The starting design is a 118-residue nanobody that rests its three CDR loops against the helix, strands and a nearby loop of Prp, a ribosomal processing cysteine protease from Bacillota. All structures and outcomes here come from prediction rather than measurement.

Target sequence: MIRITVTLDENERVRELSLKGHAGYAEYGRDIVCAAVSALVETAVLGLENVAKIRIFPVKKEGYFHLVLPENEQEEKLSKASVILETTVLGLKDIARTYPAYVKFETRRKGGV

Starting nanobody: EVQLVESGGGVVQPGRSLRLSCAASGFKIFLFEMHWVRQAPGKGLEWIGNIDAVGNIEYNPSLKSLVTISRDDSTNTLYLQMNSLRAEDTAIYYCARKQDDFSPEFYWGKGTLVTVSS

The predicted pose of the binder on its target:
């Protein structure tokens, strides 16, 4: 199962995306659920860097992905990032709805101080 | 700021249908579990149903034949369709957002009054 957690900032915008585990839908190289999730996530990284012009430092390991938007970005860049990440989240939620045994989606609000 | 504003309430005759709206602002409705809850005069809160963060809908079993929950992400609006209204459906109807998937707390709307009266 892939556990997807979206973390929102104090302005209710997507700030973090975390993925843990493997779908287990099929074997390596044939797991279309893992492939679909990976494609959406990598597209989001490309969009953040090349369209929103935000430098990010994702952590990537076997069965683990985590990205965090930097603090103190310009509002114009954050607006573009929100569009990119919200589009990605919609795609990930659709996969989770279609394959509920293999993908779980959760939203976390980062608490204020 | 997170804000939920219900509308569409009023006086309606028994047997009629009514659609309530909940306009959300300050957040994207598709990111959160959203609920409809009602409170009849002199009674406690009664859960009507929810739509979770991935879009799955759950209903109170005693109401499921009478209500339909839907969400329009492009207008950031949650809906409650109520059919075959009865006098016992007279209540204040609230829209609520679960704070997140890790908290038992909610943000509440102001409520909208529905009165079913002949």
């Amino acid at each position: 199962m892939i556990r997807i957690t979206v973390t929102l900032d104090e302005n209710e915008r997507v700030r973090e995306l975390s993925l843990k585990g493997h779908a287990g839908y099929a074997e390596y190289g044939r797991d279309i659920v893992c492939a679909a999730v990976s494609a959406l996530v990598e597209t989001a990284v490309l969009g953040l860097e090349n369209v929103a012009k935000i430098r990010i430092f994702p952590v990537k390991k076997e069965g683990y992905f985590h990205l965090v938007l930097p603090e103190n970005e310009q509002e114009e860049k954050l607006s573009k990032a929100s569009v990119i990440l919200e589009t990605t989240v919609l795609g990930l939620k659709d996969i989770a709805r279609t394959y509920p045994a293999y993908v779980k989606f959760e939203t976390r609000r980062k608490g204020g101080v | 700021e997170v804000q939920l504003v219900e509308s569409g309430g009023g006086v309606v005759q028994p047997g009629r249908s009514l659609r309530l709206s909940c306009a959300a602002s300050g957040f994207k409705i598709f990111l959160f579990e959203m609920h409809w809850v009602r409170q009849a005069p002199g009674k406690g809160l009664e859960w009507i149903g929810n739509i979770d963060a991935v879009g799955n809908i759950e209903y109170n079993p005693s109401l499921k034949s009478l209500v339909t929950i839907s969400r329009d992400d492009s207008t950031n609006t949650l809906y409650l369709q109520m059919n075959s209204l009865r006098a016992e459906d007279t209540a204040i109807y609230y829209c609520a957002r679960k704070q997140d998937d890790f908290s038992p707390e909610f943000y509440w709307g102001k409520g909208t009054l529905v009165t079913v009266s002949s």

Numbering runs sequentially along each chain, without an antibody scheme. In CDR1, Lys28 and Phe30 lie against the target helix at Glu86, with Phe30 also reaching Leu90, while Leu31 and Phe32 meet target Leu8 and Thr107. CDR2 sets Val54 against target Phe105 and makes backbone hydrogen bonds to target Lys93 and Arg97. In CDR3, Asp100, Asp101 and Phe102 follow the target strand from Glu106 to Arg109. Binder Val2, Phe27 and Arg97 gather around target Glu12, the arginine forming a salt bridge. Each candidate is built on and compared with the template, meaning the best design so far.

Compared with the starting template, p.Gly26Lys/p.Asp101Asn is predicted to reduce affinity. Gly26 in CDR1 only grazes target Asn11 and Glu12, whereas Asp101 in CDR3 lies against target Glu106 and hydrogen-bonds to the Thr107 backbone. Both substitutions make the binder more positive, but the candidate cannot be placed reliably on the target, and this pair alone cannot show which is responsible.

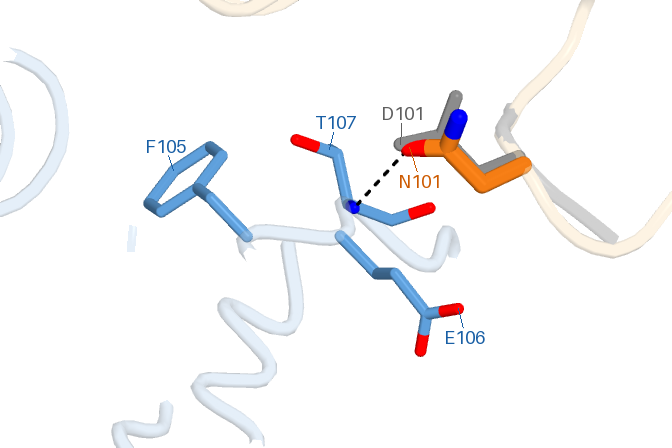
The p.Asp101Asn site, with the old side chain in gray, the new one in orange, and target Phe105, Glu106 and Thr107 in blue. In every panel, a dashed line is a polar contact in that particular model; the text follows the consensus of the predictions, so the two can differ.

Swapped into the template, p.Gly26Ile leaves predicted binding about the same. Isoleucine brushes target Asn11 and Glu12 as lightly as glycine does, so its extra bulk seems to find little to grip. A salt bridge appears between binder Lys28 and target Glu86 without a clear benefit, and the template keeps its glycine.

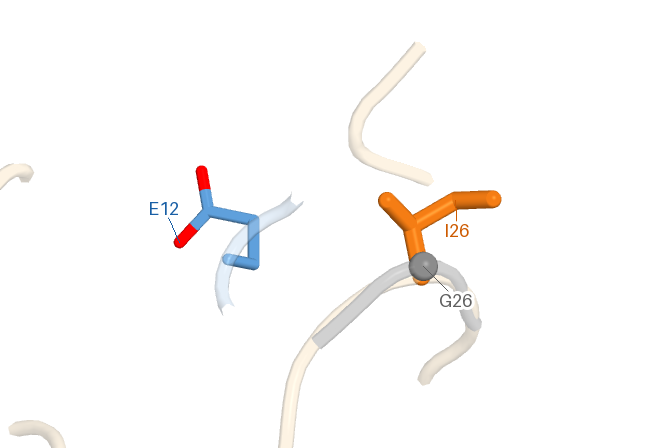
The p.Gly26Ile substitution beside target Glu12.

The model says p.Arg97Ser/p.Asp100Tyr greatly weakens the interface. In the template's CDR3, Arg97 pairs with target Glu12, and Asp100 fits against target Arg108 and Arg109, hydrogen-bonding to the latter's backbone. Serine cannot make that salt bridge, and tyrosine puts a large neutral ring where a small acid meets two arginines. Either could do harm, and no dependable bound structure emerges.

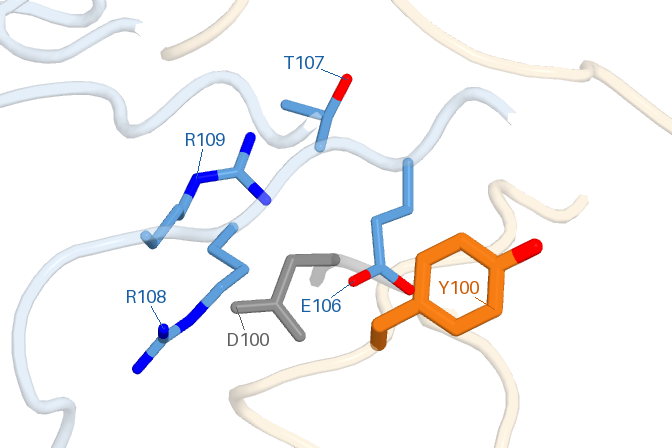
The p.Asp100Tyr substitution with target Glu106 through Arg109.

The thing to know about p.Phe32Lys/p.Val54Gln is that it sharply weakens the predicted interaction. Two nonpolar contacts are altered together: binder Phe32 on target Leu8 and Thr107, and binder Val54 on target Phe105. The new contacts are uncertain, but burying charged or polar groups costs them their water, which may explain the loss.

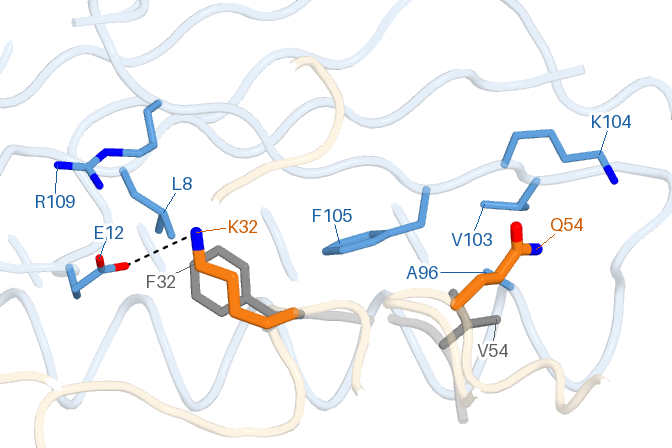
The p.Phe32Lys/p.Val54Gln pair among target residues including Leu8, Ala96 and Phe105.

The p.Phe102His substitution compromises predicted affinity. This CDR3 phenylalanine spreads across target Thr5, Glu106, Thr107 and Arg108. Histidine keeps a flat ring but is much more polar, so it may be a poorer cover for the nonpolar parts of those residues. The modelling gives no trustworthy placement against which to check that idea.

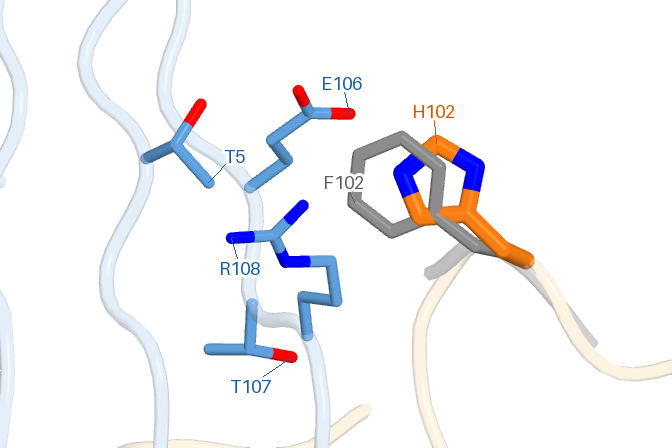
The p.Phe102His substitution with target Thr5, Glu106, Thr107 and Arg108.

Relative to the template, p.Phe32Leu is predicted to enhance affinity greatly. Leucine touches the same target residues as phenylalanine, Leu8 and Thr107, but its surroundings shift. Binder Lys28 gains a salt bridge to target Glu86, and binder Phe30 and Val54 close onto target Lys93. Meanwhile binder Leu31 leaves target Leu8, and binder Tyr107 loses its hydrogen bond to target Arg109. A smaller side chain that is still hydrophobic plausibly lets the loops settle against the helix. This candidate becomes the template.

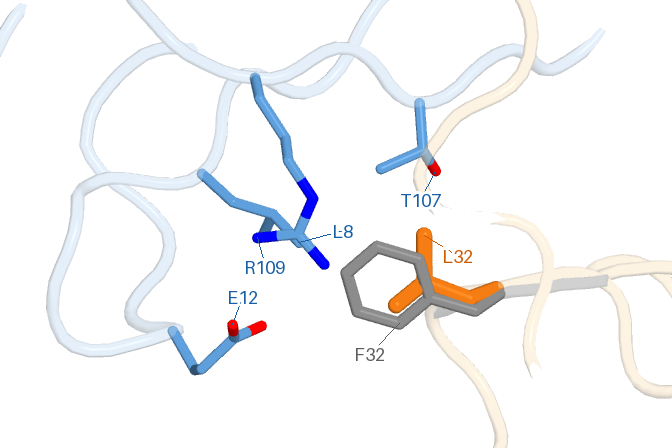
The p.Phe32Leu substitution with target Leu8, Glu12, Thr107 and Arg109.

Introduced into the new template, p.Phe27Lys/p.Arg97Asp severely impairs modelled binding. Both original residues engage target Glu12, Phe27 by close contact and binder Arg97 by charge. Aspartate would face that glutamate with a like charge, and lysine lacks the ring's broad surface. The complex is too uncertain to reveal which matters more.

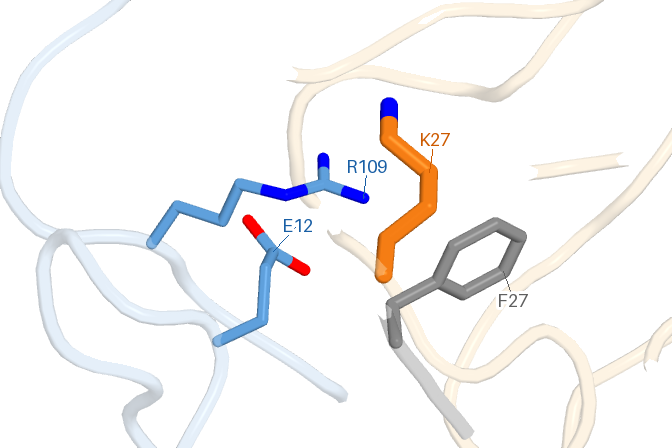
The p.Phe27Lys substitution with target Glu12 and Arg109.

According to the model, p.Lys28Pro weakens the interface by a wide margin. Proline still touches target Glu86, but the lysine's salt bridge is gone. Proline also offers no hydrogen-bond donor and restricts the backbone, so the cost may lie in the shape of CDR1 as well as the missing polar contact.

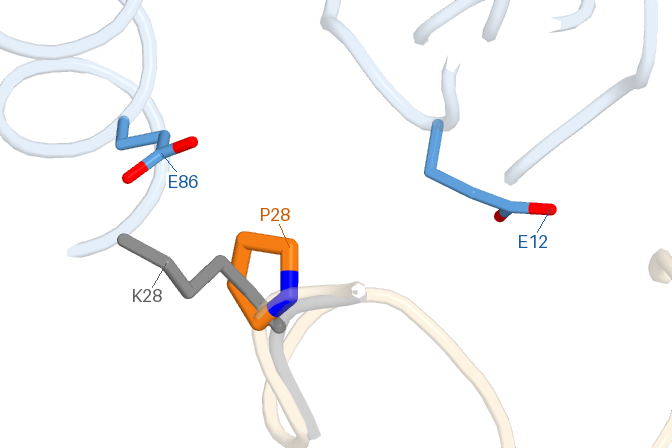
The p.Lys28Pro substitution with target Glu12 and Glu86.

What matters about p.Asp100Glu is that it greatly weakens the computed interaction. The charge is unchanged and the side chain grows by only one methylene, yet the binder no longer has a reliable placement. Aspartate's fit against target Arg108 and Arg109, including its hydrogen bond to the target backbone, probably depends on exact reach.

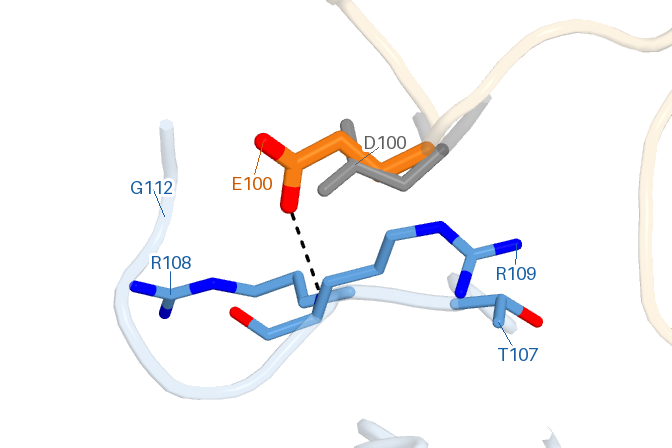
The p.Asp100Glu substitution with target Thr107, Arg108, Arg109 and Gly112.

The p.Lys28Gln/p.Phe102Val pair largely spares predicted affinity. Gln28 replaces the salt bridge to target Glu86 with a hydrogen bond and close contact. Val102 keeps hold of target Arg108 but gives up Glu106 and Thr107. Elsewhere, binder Asp101 settles onto target Thr107 and binder Ala53 leaves target Phe105. A neutral donor and a smaller hydrophobe appear adequate together, and the template is unchanged.

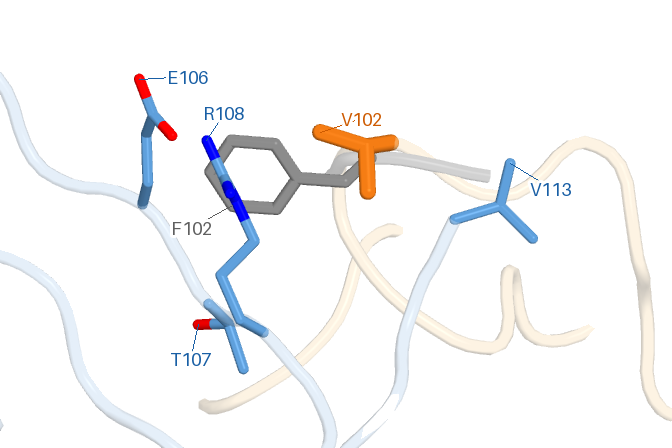
The p.Phe102Val substitution with target Glu106, Thr107, Arg108 and Val113.

On its own, p.Phe27Lys is predicted to reduce affinity far below the template's. Lysine might seem a natural partner for target Glu12, but even with binder Arg97 present, no convincing complex results. The phenyl ring probably supplies packing against Glu12, or support for CDR1, that a flexible charged chain cannot.

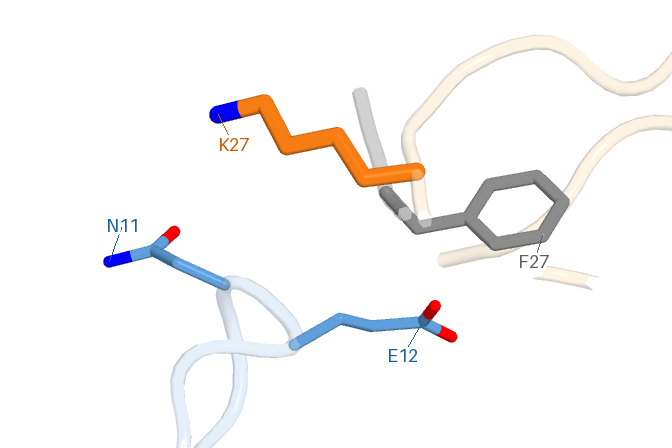
The p.Phe27Lys substitution beside target Asn11 and Glu12.

Placed in the template, p.Gly26Ser/p.Lys28Arg strongly impairs predicted binding. Ser26, like glycine, only skims the target loop around Glu12, and Arg28 keeps the salt bridge to target Glu86 while pressing against it. Binder Phe30 gains contact with target Val89, and target Arg109 trades a hydrogen bond with the backbone of binder Gln99 for one with binder Tyr107. These contacts do not explain so large a loss.

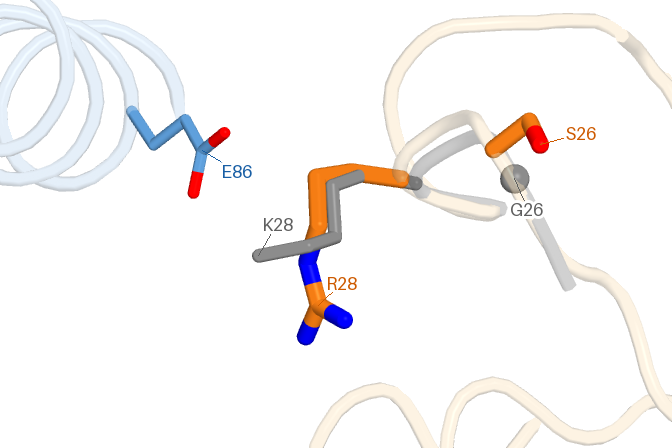
The p.Gly26Ser/p.Lys28Arg pair with target Glu86.

The model indicates that p.Phe30Met/p.Leu32Ser weakens the interface. Met30 retains target Leu90 and a backbone hydrogen bond to target Lys93, but loses the ring's packing against Glu86 and Lys93. Ser32 abandons target Leu8 and Thr107 for a hydrogen bond to Arg109, and neighbouring binder Leu31 loses its backbone bond to target Thr107. Reduced nonpolar coverage may outweigh the new contacts, though neither substitution can be singled out.

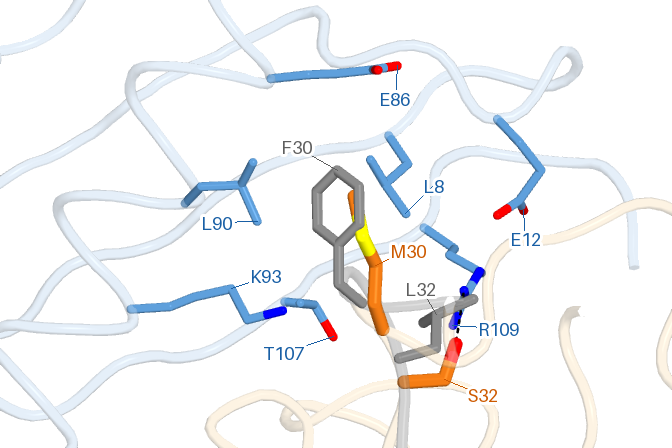
The p.Phe30Met/p.Leu32Ser pair among target residues including Leu8, Leu90, Lys93 and Arg109.

The thing to know about p.Ala53Pro/p.Gly55Glu is that it strengthens the predicted interaction. In the template's CDR2, Gly55 has no lasting target contact, whereas Glu55 forms salt bridges with target Lys93 and Arg97. Pro53 stays against target Phe105, and binder Val54 now leans on target Arg97. Backbone hydrogen bonds from binder positions 30, 53 and 54 to the helix are lost. Charge pairing and perhaps a stiffer loop seem to repay that cost, and both substitutions enter the template together.

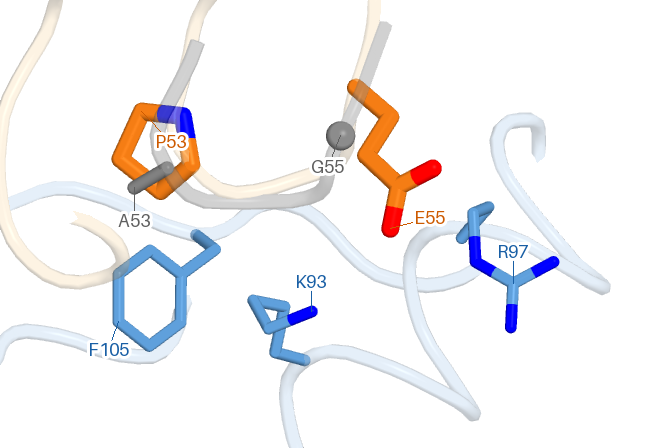
The p.Ala53Pro/p.Gly55Glu pair with target Lys93, Arg97 and Phe105.

The p.Asp100Ile substitution badly compromises predicted affinity. Isoleucine's side chain can neither hydrogen-bond to the backbone of target Arg109 nor complement the charge of Arg108 and Arg109. As with the tyrosine and glutamate candidates, the bound arrangement is unresolved, suggesting that this position needs both a short side chain and an acidic tip.

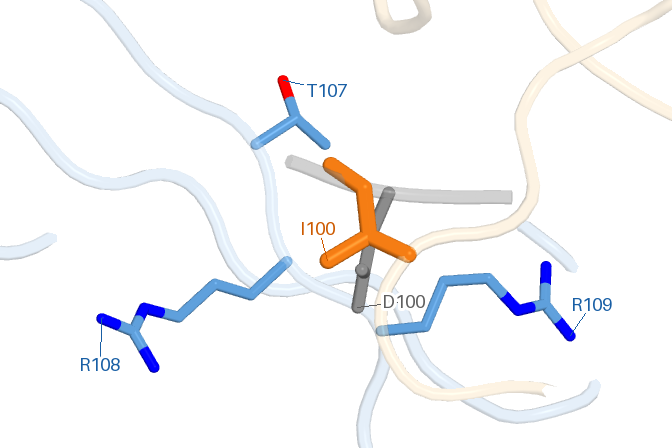
The p.Asp100Ile substitution with target Thr107, Arg108 and Arg109.

Compared with the template, p.Asp101Asn is predicted to roughly preserve affinity. Asparagine has nearly the same shape as aspartate and keeps both the contact with target Glu106 and the hydrogen bonding to the Thr107 backbone. Charge seems dispensable here, which points toward Lys26 as the liability in the first candidate, although the template has since changed. Asp101 is retained.

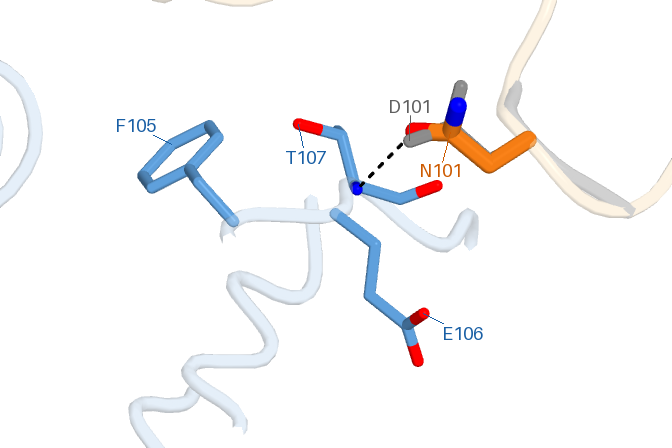
The p.Asp101Asn substitution with target Phe105, Glu106 and Thr107.

Swapped into the template, p.Glu58Lys boosts predicted binding. Neither residue at this CDR2 position makes a persistent contact with the target, so direct contacts do not account for the gain. The charge reversal might act through longer-range electrostatics or the loop's conformation. The substitution is carried forward.

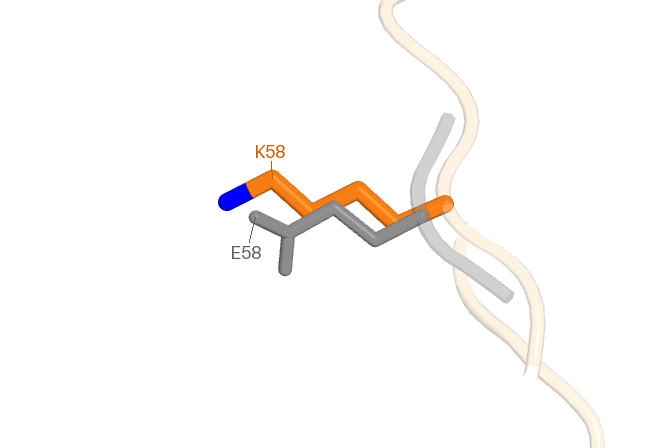
The p.Glu58Lys substitution, with no target residue near enough to be drawn.

The best design overall is therefore p.Phe32Leu/p.Ala53Pro/p.Gly55Glu/p.Glu58Lys, which has a confidently modelled interface and is predicted to bind far better than the start. In this complex, binder Glu55 keeps its salt bridge to target Arg97, while target Lys93 pairs with Asp73 of the binder framework.

Final nanobody: EVQLVESGGGVVQPGRSLRLSCAASGFKIFLLEMHWVRQAPGKGLEWIGNIDPVENIKYNPSLKSLVTISRDDSTNTLYLQMNSLRAEDTAIYYCARKQDDFSPEFYWGKGTLVTVSS

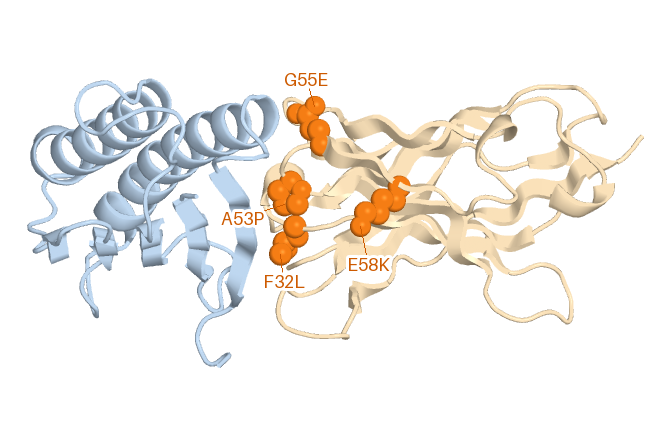
The whole final complex, with the target in pale blue, the binder in pale orange, and side chains that differ from the start as orange spheres.

For this target, the predictions favor a binder with a hydrophobic CDR1: phenylalanine at 27 against target Glu12, phenylalanine at 30 on the helix, and leucine at 32 over target Leu8 and Thr107. Lysine at 28 suits target Glu86, and glutamine appears tolerable. In CDR2, they favor Pro53 together with Glu55, flanking Val54 where target Phe105 meets the basic face of the helix, and Lys58 away from direct contact. In CDR3, they favor keeping Arg97 opposite target Glu12 and, especially, Asp100 beside target Arg108 and Arg109. Binder position 101 accepts aspartate or asparagine, and 102 seems to prefer a nonpolar side chain.

The predictions argue against lysine at binder position 27, proline at 28, histidine at 102, and a longer or nonpolar residue at 100. Evidence from paired substitutions also cautions against polar residues at 26, 32 and 54, arginine at 28, methionine at 30, and removal of the binder's Arg97. Across this surface, a complementary charge appears to help only when the side chain carrying it also has a suitable size and shape.